The most distinctive feature of this site is a tryptophan on a surface loop, with a leucine just before it. A large, flat, mostly nonpolar side chain exposed to solvent is something a binder can cover, and the residues around it decide what else the binder must satisfy. The target is an 8-oxo-dGTP diphosphatase from Eubacteriales, an enzyme of the type that clears oxidized nucleotides before they can enter DNA; the sequence shown may be one domain of it. The binder is a nanobody of 117 residues, a single antibody domain that makes contact mainly through three loops, CDR1, CDR2 and CDR3.

Target sequence: MIEYWDIYDESKNKTGQLHQRGLELEDGQYHLVVAIWIRNKNNEILLTKRNPRKLWGDYWECTGGAVIAGEDSIIGAKREVFEEIGIEIIQESLKFLGTTMHKTWFTDTYLLEEDILLSNLKLQSEEVIDVKWVNFDEFNSMCMKDLIVPVVLEQFKHFRNEIFQK

Starting nanobody sequence: QVQLQESGGGLVQPGGSLRLSCAASGSTSEIELSGWYRQAPGKQRELVAAIRITGRITYADSVKGRFTISRDNAKNTVYLQMNSLKPEDTAVYYCTAAGMTPLYLYWGQGTQVTVSS

Structure prediction before any mutation:
């Protein structure tokens, strides 16, 4: 199935144009990405490890992905959480942290507070080969070891006071 | 944008060697990760090797010890040295590059490698 994205202008307004995933965006065109930081009651965040067969394989990231044509940001975030880790959430559970702008995309970043038993997760093995909870010190150690997808680290730096408590 | 051009493919006997090259042009300062994928007939495309701008390297298990990825920053070129080639290495090899996000990447047009007597 061919996946399409809505194209946004630099003010984050939909232009009415669609873009097929996998094709280059032109200058001045943007698509929308969502990132969802999941935090448990122990002040740990959920990270997933990318399948080594994928681009950025063996790197760790938070839950996220591209918003599909016709979705809004919250609908896309809910879908990505379900697709990547198999959890159904209600939209009101997502706390919007903010939007960051990149060369050809915007990222909407959310916080989700959930206590998840890792053994109950439904992982898509083609996408994700491992999952773990990490606290602040563990996350920083992983960053220093070059184990985190770079855009995820950039988001963390932007929202670190919201992602981890204190 | 980034453009990628592969070269160095061809026909080689089992046990032989080839070196693939991938020259990048355009907005090359945005590249964070470069690599090689291959697709054999009737099979899914698979990662062969990748190299980060930090120097971290990843290899598929099937090529470890036989293939070496390297980068020449002055030429914006990534190389794949393939030694001890086997018939199962026969595939189209694609150069790839990615920026900060895993959501899209740049691809070359591919170069055929055939390992056959």
């Amino acid at each position: 199935m061919i996946e399409y994205w809505d194209i946004y202008d630099e003010s984050k307004n939909k232009t009415g144009q669609l873009h097929q995933r996998g094709l280059e965006l032109e200058d001045g065109q943007y698509h929308l990405v969502v990132a969802i930081w999941i935090r448990n009651k122990n002040n740990e965040i959920l990270l997933t490890k990318r399948n080594p067969r994928k681009l950025w394989g063996d790197y760790w990231e938070c839950t996220g992905g591209a918003v599909i044509a016709g979705e809004d940001s919250i609908i896309g975030a809910k879908r990505e959480v379900f697709e990547e880790i198999g959890i159904e959430i209600i939209q009101e559970s997502l706390k919007f942290l903010g939007t960051t702008m990149h060369k050809t995309w915007f990222t909407d970043t959310y916080l989700l507070e959930e206590d998840i038993l890792l053994s109950n997760l439904k992982l898509q093995s083609e996408e994700v080969i491992d999952v773990k909870w990490v606290n602040f010190d563990e996350f920083n150690s992983m960053c220093m070891k070059d184990l985190i997808v770079p855009v995820v680290l950039e988001q963390f730096k932007h929202f670190r006071n919201e992602i981890f408590q204190k | 944008q980034v453009q990628l051009q592969e070269s160095g493919g061809g026909l080689v006997q089992p046990g032989g060697s080839l070196r693939l090259s991938c020259a990048a042009s355009g907005s090359t300062s945005e590249i964070e990760l470069s690599g090689w994928y291959r697709q054999a007939p009737g099979k899914q495309r698979e990662l062969v090797a990748a190299i980060r701008i930090t120097g971290r390297i990843t290899y598929a298990d099937s090529v470890k010890g036989r293939f070496t990825i390297s980068r020449d920053n002055a030429k914006n070129t990534v190389y794949l040295q393939m030694n001890s080639l086997k018939p199962e290495d026969t595939a189209v090899y694609y150069c790839t590059a990615a920026g900060m996000t895993p959501l899209y990447l740049y691809w070359g047009q591919g170069t055929q490698v055939t390992v056959s007597s």

Residues are numbered sequentially along each chain, not by an antibody scheme. Every structure and every outcome below was computed; nothing has been measured, so each effect is a model's prediction awaiting experiment.

The loop tryptophan is the target's W56, and its neighbor is L55. In the starting model, the binder's L33 (CDR1) lay against both, while R52 (CDR2) and P102 (CDR3) also touched W56. To one side was an acidic spot, the target's D146, met by the binder's R52, T54 and R56 from CDR2. To the other, CDR3 ran along a mostly nonpolar surface: the binder's M100 reached P150 and V151, T101 and Y104 reached W105, and L103 reached V33. Each mutant below was built on the running best, the most favorably ranked design up to that point.

**Mutant 1: L105S**

L105S replaced a leucine near the end of CDR3 with serine. The predicted effect was positive, and the change was carried forward. L105 had rested on the target's L55, and S105 still did, with a smaller and more polar side chain. Elsewhere, the binder's Y37 gained a hydrogen bond to the backbone of K54. A plausible inference is that a bulky nonpolar group was not needed at this spot.

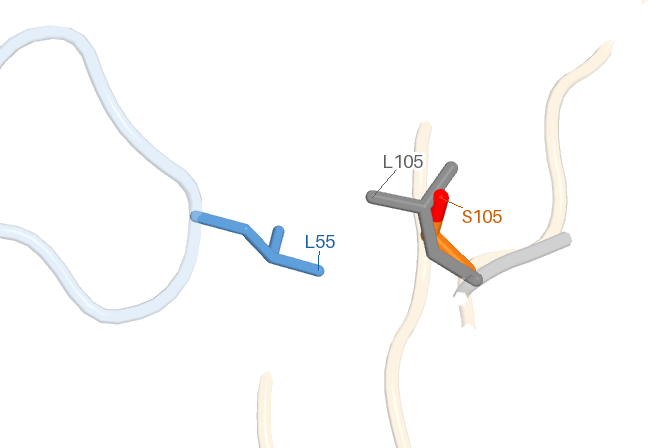
Close-up of L105S with the target's L55; the old side chain is gray, the new one orange and the target's residue blue. Each close-up shows one of several predicted models, with close polar atoms joined by dashes; the discussion ignores those that don't recur across predictions.

**Mutant 2: E32Y/A98G**

This mutant joined a CDR1 change, E32Y, to a CDR3 change, A98G. It ranked higher than the running best, and both changes were kept. E32 had touched the target's W56; Y32 touched W56 and also P150. At position 98, alanine's contact with L55 dwindled to almost nothing with glycine. R52 lost its salt bridge with D146. The aromatic ring of Y32 may suit W56 better than a charged glutamate did, but the two changes were not tested apart.

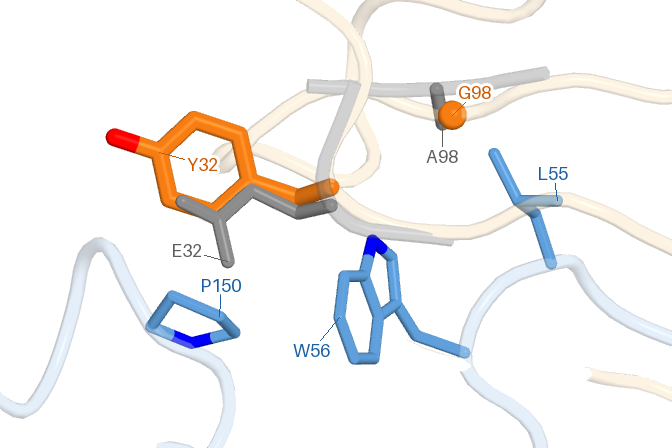
Close-up of E32Y and A98G with the target's L55, W56 and P150.

**Mutant 3: T54S/T101S/Y104P**

Three changes came together here: T54S in CDR2, and T101S and Y104P in CDR3. The mutant ranked far lower, so the running best stayed as it was. Y104 had lain against the target's W5, H31 and W105 and hydrogen-bonded to H31 and T104; P104 kept no stable contact with the target. S101 held on to W105 and V151, while S54 lost the hydrogen bond to D146 and nearly all of its packing there. Losing the tyrosine's ring and hydroxyl is the likeliest inference for the drop, though the set does not isolate it.

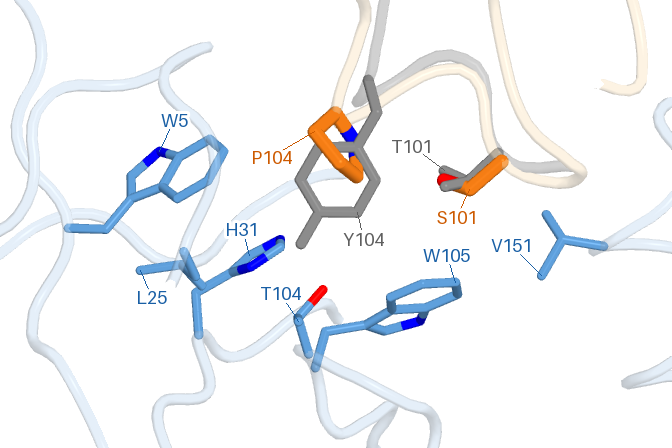
Close-up of Y104P and T101S with the target's W5, L25, H31, T104, W105 and V151.

**Mutant 4: L33V/R56K/G98L**

L33V, R56K and G98L altered one position in each of the three CDRs. By the model, this mutant was far less likely to bind, and none of the changes was kept. Before them, L33 covered L55 and W56, R56 lay against D146, and G98 made only marginal contact with L55. Afterward the model could not settle on a placement for the binder, so there are no new contacts to compare. Lysine keeps arginine's positive charge, which makes R56K a mild change on paper, but nothing here shows which of the three did the harm.

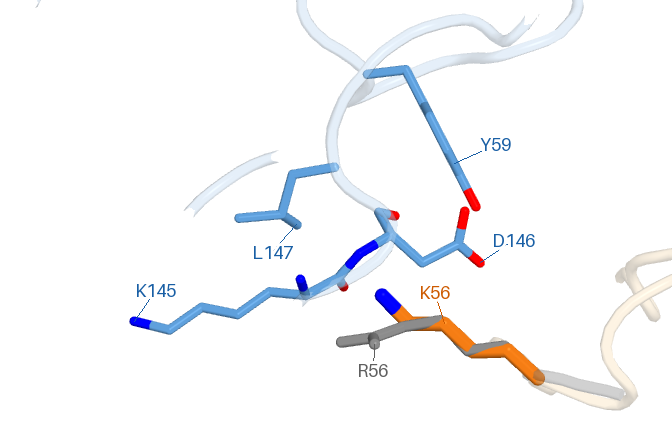
Close-up of R56K, laid onto the earlier design's pose, with the target's Y59, K145, D146 and L147.

**Mutant 5: P102G**

P102G removed the side chain of a CDR3 proline. The predicted effect was strongly negative, and the proline stayed. P102 had packed against the target's R50 and V149; G102 offered only a backbone hydrogen bond to R50. The binder's Y104 also lost its packing on W5 and its hydrogen bond to H31, and Y37 lost its bond to the backbone of K54. Since glycine has no side chain to pack with, the lost surface probably mattered.

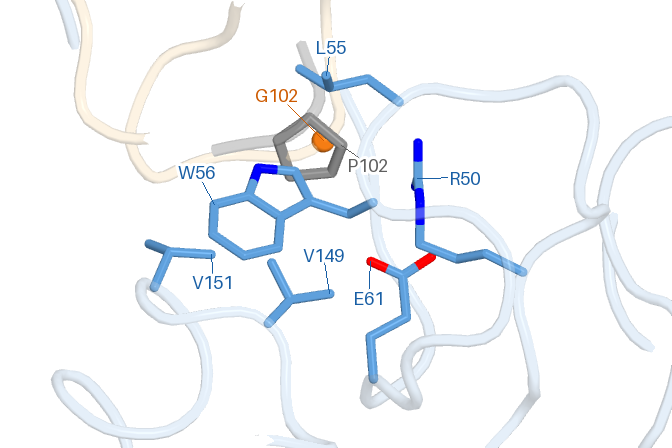
Close-up of P102G with the target's R50, L55, W56, E61, V149 and V151.

**Mutant 6: L33Y**

L33Y put a larger aromatic residue at the CDR1 position facing W56. It ranked lower than the running best, and L33 was retained. Y33 still packed on both L55 and W56, so the direct contacts do not account for the result. Farther away, Y106 gained a hydrogen bond to E24, while Y104 lost its packing on W105. The extra size of tyrosine may have been harder to accommodate.

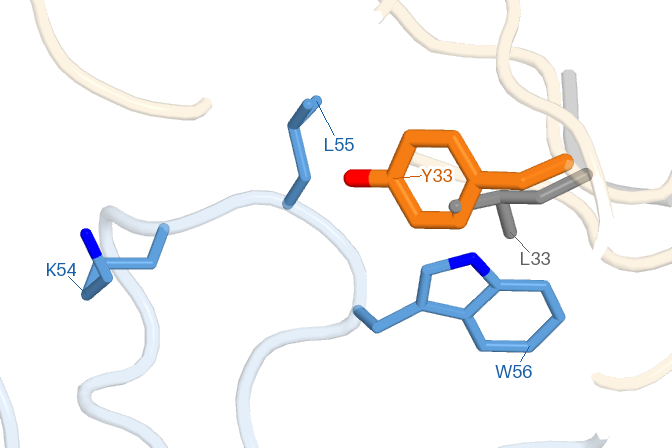
Close-up of L33Y with the target's K54, L55 and W56.

**Mutant 7: M100F**

M100F exchanged a flexible nonpolar side chain in CDR3 for an aromatic one. The model rated this mutant less likely to bind, and M100 remained. Both residues packed on W105, P150, V151 and E154, and both kept a backbone-to-backbone hydrogen bond with V151. Around them, R52 regained its salt bridge with D146, but Y32 let go of P150 and Y104 of W5. The listed contacts at position 100 explain nothing by themselves; a bulky ring may simply fit less well there.

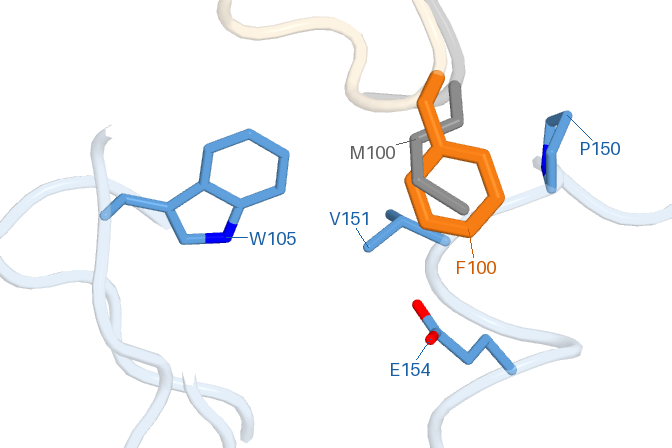
Close-up of M100F with the target's W105, P150, V151 and E154.

**Mutant 8: R56A**

R56A cut a long, positively charged CDR2 side chain down to a methyl group. The predicted effect was negative, and large; arginine was kept. R56 had packed on the target's D146, which A56 scarcely reached. R52 moved in to pack on D146 and form a salt bridge with it, yet T54 lost its hydrogen bond there and Y32 lost both W56 and P150. The inference is that one arginine near this acidic residue does not fully replace two.

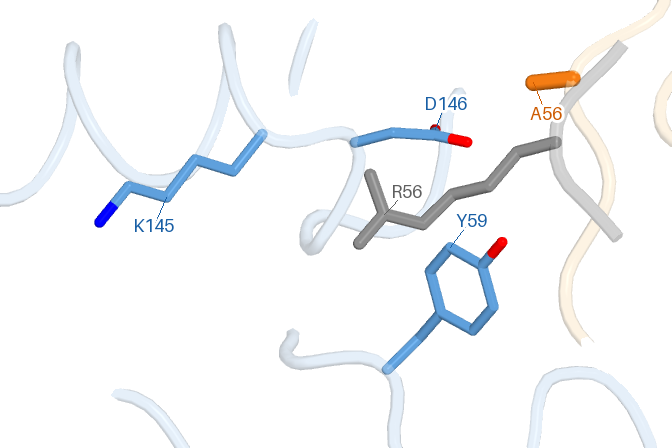
Close-up of R56A with the target's Y59, K145 and D146.

**Mutant 9: P102R/L103S/S105A**

All three changes, P102R, L103S and S105A, fell within CDR3. The mutant ranked lower, and none was carried forward. R102 kept the proline's packing on R50 and V149 and gained a salt bridge with E61, but it also brought a positive charge close to the target's own R50. L103 had packed on V33; S103 packed on W5 instead and hydrogen-bonded to H31. A105 stayed on L55, as S105 had. M100 lost its backbone bond with V151. Like charges repel, which may have offset the new salt bridge, but the three effects cannot be separated.

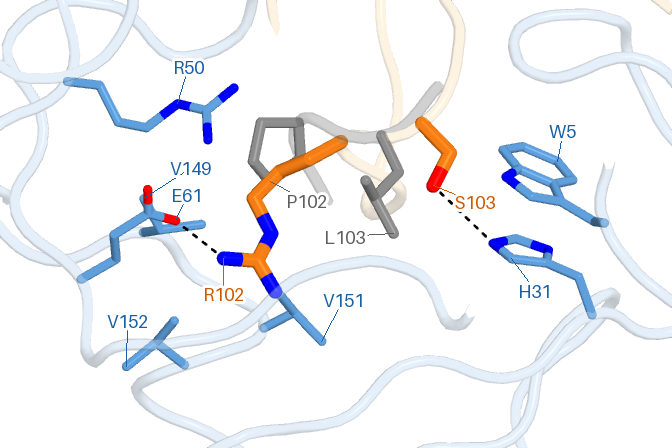
Close-up of P102R and L103S with the target's W5, H31, R50, E61, V149, V151 and V152.

**Mutant 10: S105I**

S105I returned a large nonpolar side chain to position 105. By the model, it was less likely to bind than the running best, so serine stayed. I105 packed on L55 just as S105 had. The binder's R56 shifted from D146 to Y59, and L103 added a contact with A66. As with the original leucine, added nonpolar bulk seems to bring no benefit here.

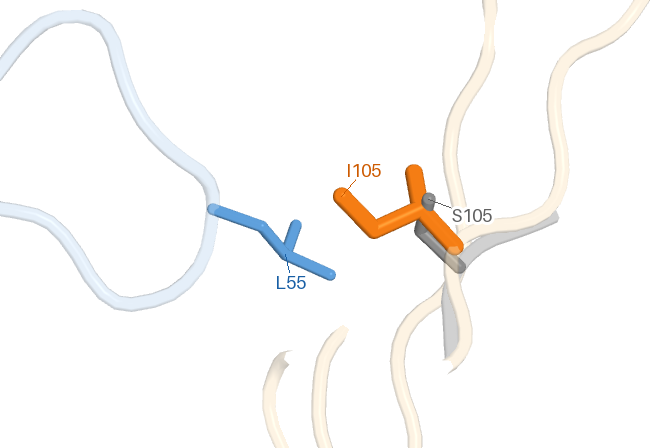
Close-up of S105I with the target's L55.

**Mutant 11: L33M**

L33M swapped one flexible nonpolar side chain for another of similar size. The predicted effect was close to neutral, and L33 was left in place. M33 covered L55 and W56 as leucine had, and R56 picked up packing on Y59. Similar size and polarity are a reasonable explanation for so small a difference.

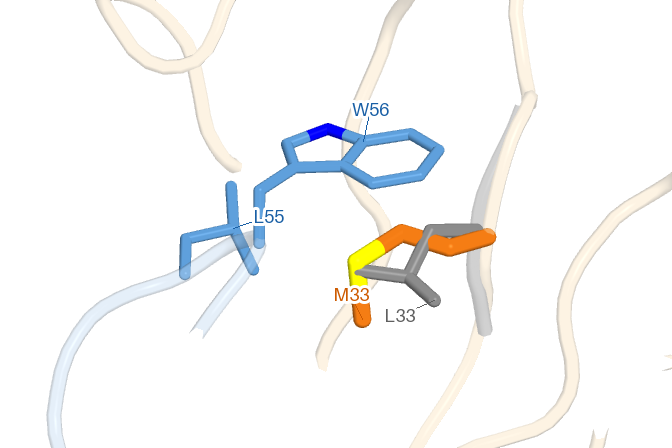
Close-up of L33M with the target's L55 and W56.

**Mutant 12: T101R**

T101R placed a long, charged side chain in the middle of CDR3. It ranked far lower, and threonine was kept. R101 still packed on W105 and V151 and even gained a hydrogen bond to H31. Its neighbors fared worse: L103 lost V33, and Y104 lost its packing on H31. The larger side chain may have crowded them, so a new hydrogen bond was no guarantee of a better interface.

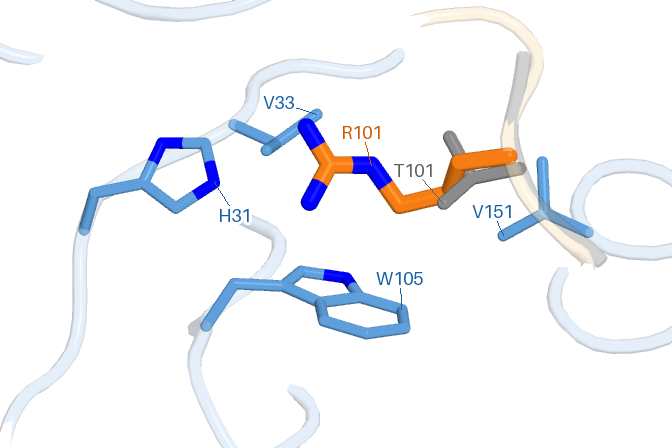
Close-up of T101R with the target's H31, V33, W105 and V151.

**Mutant 13: A97W/P102T**

This mutant paired A97W with P102T, both in CDR3. The predicted effect was negative, and the running best was unchanged. A97 had only grazed L55, and W97 found no stable partner on the target. T102 kept R50 and V149 and added W56. Elsewhere, E30 lost its salt bridge with K103, T101 its packing on V151, and Y104 its hydrogen bond to H31. A large tryptophan without a partner may have disturbed the loop, though P102T could also have contributed.

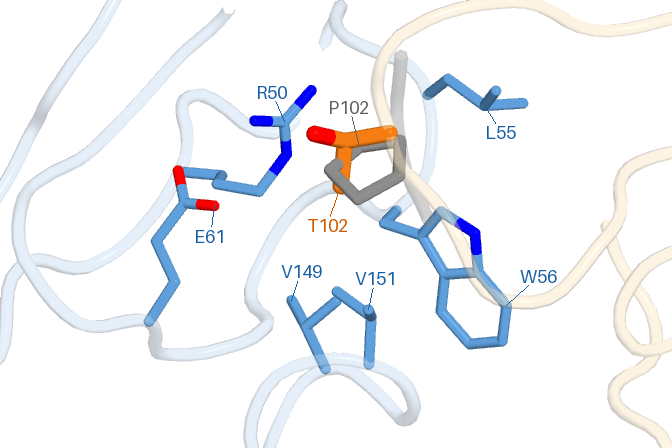
Close-up of P102T with the target's R50, L55, W56, E61, V149 and V151.

**Mutant 14: Y32K/G99V/M100I**

Y32K in CDR1 was combined with G99V and M100I in CDR3. The mutant ranked higher, and all three changes joined the running best. K32 kept the contact with W56 but gave up P150. V99 preserved the backbone hydrogen bond to W56 that G99 had made. I100 repeated every contact of M100: W105, P150, V151 and E154, plus the backbone bond with V151. R56 lost its packing on D146. The contacts hardly explain the gain, and no single change can be credited with it.

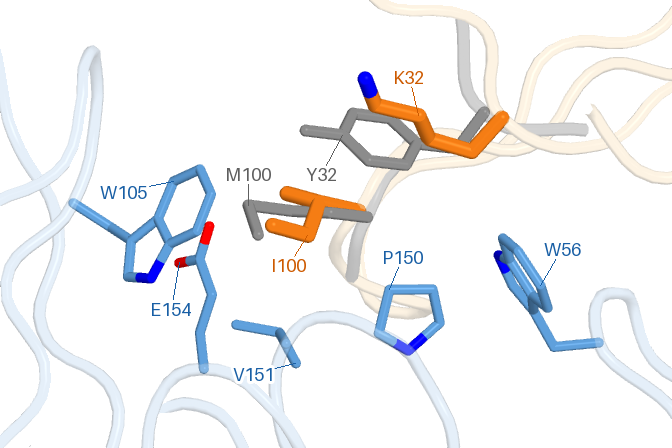
Close-up of M100I and Y32K with the target's W56, W105, P150, V151 and E154.

**Mutant 15: S27D/T54S/Y104E**

S27D, T54S and Y104E were introduced together. The model judged this mutant far less likely to bind, and all three were dropped. Y104 had packed on W5, H31 and W105 and hydrogen-bonded to H31 and T104; E104 only brushed W5 and L55. D27 lost the slight contact S27 had with K103, whereas S54 kept both the packing and the hydrogen bond to D146. The likely inference is that a charged, nonaromatic side chain is a poor substitute for tyrosine among these rings.

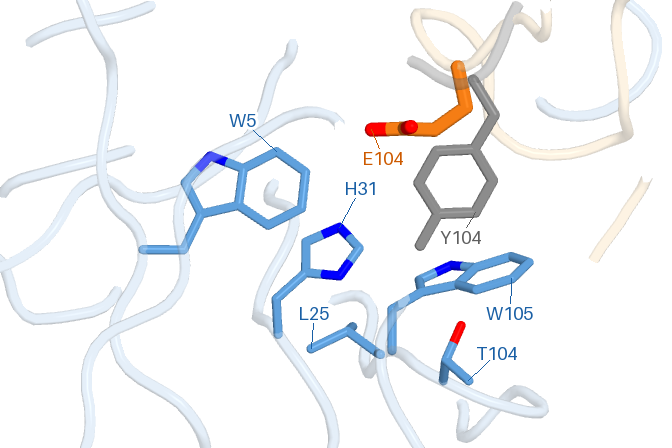
Close-up of Y104E with the target's W5, L25, H31, T104 and W105.

**Mutant 16: T54I**

T54I replaced a polar CDR2 residue with a nonpolar one. Its predicted effect was positive, and isoleucine was carried forward. T54 had both packed on D146 and hydrogen-bonded to it; I54 kept only the packing. Meanwhile, R56 regained its packing on D146, and Q1 formed a backbone hydrogen bond to E24. Those gains may have outweighed the lost hydrogen bond.

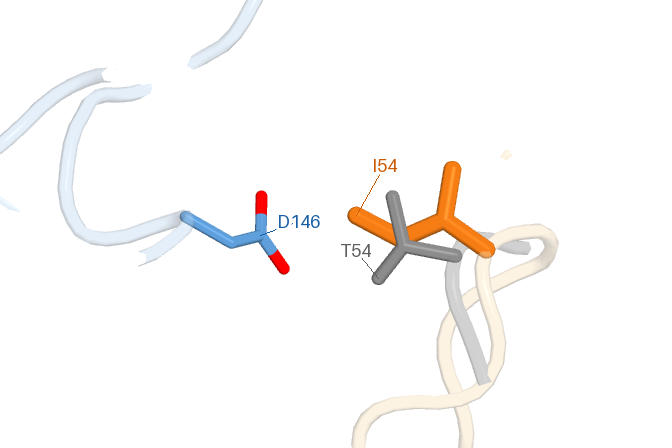
Close-up of T54I with the target's D146.

**Mutant 17: R56I/S105R**

R56I removed a positive charge from CDR2, while S105R added one in CDR3. The mutant ranked far lower, and neither change was kept. R56 had hydrogen-bonded to Y59 and to the backbone of D146 and packed on D146; S105 had packed on L55. With both altered, the model found no reliable placement, so the new contacts cannot be read. Losing the arginine's charge beside D146 is a plausible cause, but S105R may share the blame.

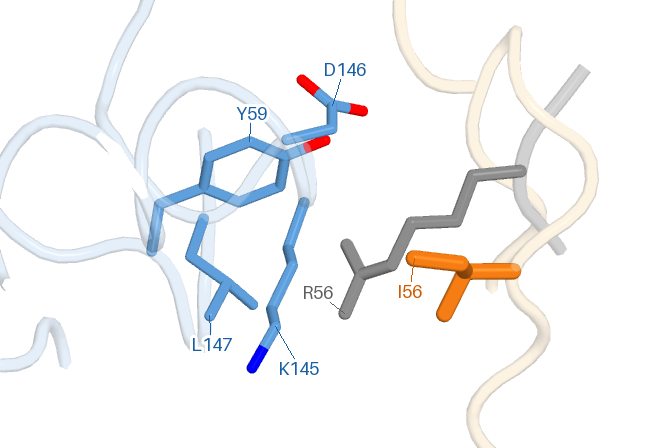
Close-up of R56I with the target's Y59, K145, D146 and L147.

**Mutant 18: P102M**

P102M exchanged the CDR3 proline for a longer, flexible nonpolar residue. The predicted effect was strongly negative, so proline remained. P102 had packed on R50 and V149; for M102 the model gave no dependable pose, leaving no contacts to compare. Methionine is nonpolar too, so polarity alone does not explain the result; its length and flexibility may.

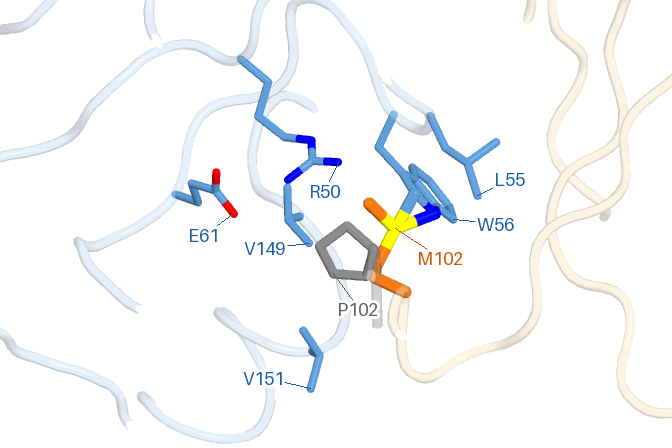
Close-up of P102M with the target's R50, L55, W56, E61, V149 and V151.

**The best design and what the target wants**

The best design overall was mutant 16, which ranked far higher than the starting nanobody. It differs from the start by E32K, T54I, A98G, G99V, M100I and L105S.

Final nanobody sequence: QVQLQESGGGLVQPGGSLRLSCAASGSTSEIKLSGWYRQAPGKQRELVAAIRIIGRITYADSVKGRFTISRDNAKNTVYLQMNSLKPEDTAVYYCTAGVITPLYSYWGQGTQVTVSS

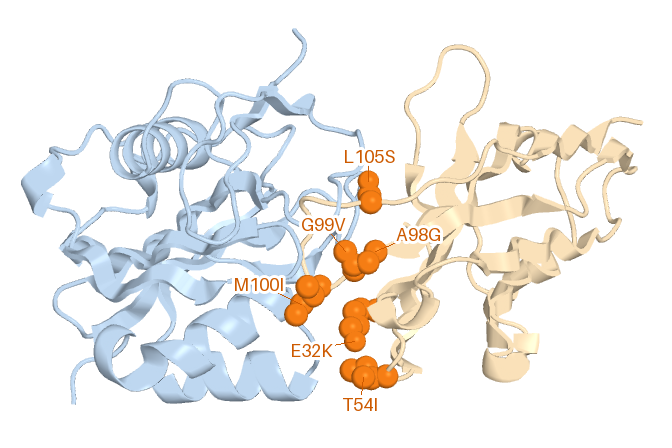
The whole final complex, target pale blue and binder pale orange, with the side chains that differ from the start as orange spheres.

The predictions favor a binder that covers the target's L55 and W56 with a flexible, medium-sized nonpolar residue at position 33. Leucine and methionine ranked about equally there, and tyrosine lower. Beside D146, they favor arginine at 56: alanine alone was strongly unfavorable, while lysine was tried only within a failed combination and remains unresolved. Isoleucine at 54 improved the prediction even though it cost a hydrogen bond.

In CDR3, proline at 102 looks especially valuable against R50 and V149. Glycine and methionine each ranked far lower alone, and arginine and threonine appeared only in lower-ranked combinations. Tyrosine at 104 appears to suit the W5, H31, T104 and W105 surface, since both mutants that replaced it fell sharply, though always alongside other changes. Position 101 favors threonine over a long, charged arginine. Position 100 favors a nonaromatic, nonpolar residue facing P150 and V151; isoleucine arrived in a successful combination, so its own share is unknown. At 105, small serine was preferred to leucine and isoleucine.

What to avoid, then, is bulk at 105, a long charged side chain at 101, the loss of arginine at 56, and any casual replacement of the proline at 102. The broader lesson is that keeping or adding a contact did not ensure a better rank: several mutants preserved their local contacts and were still predicted to bind less well.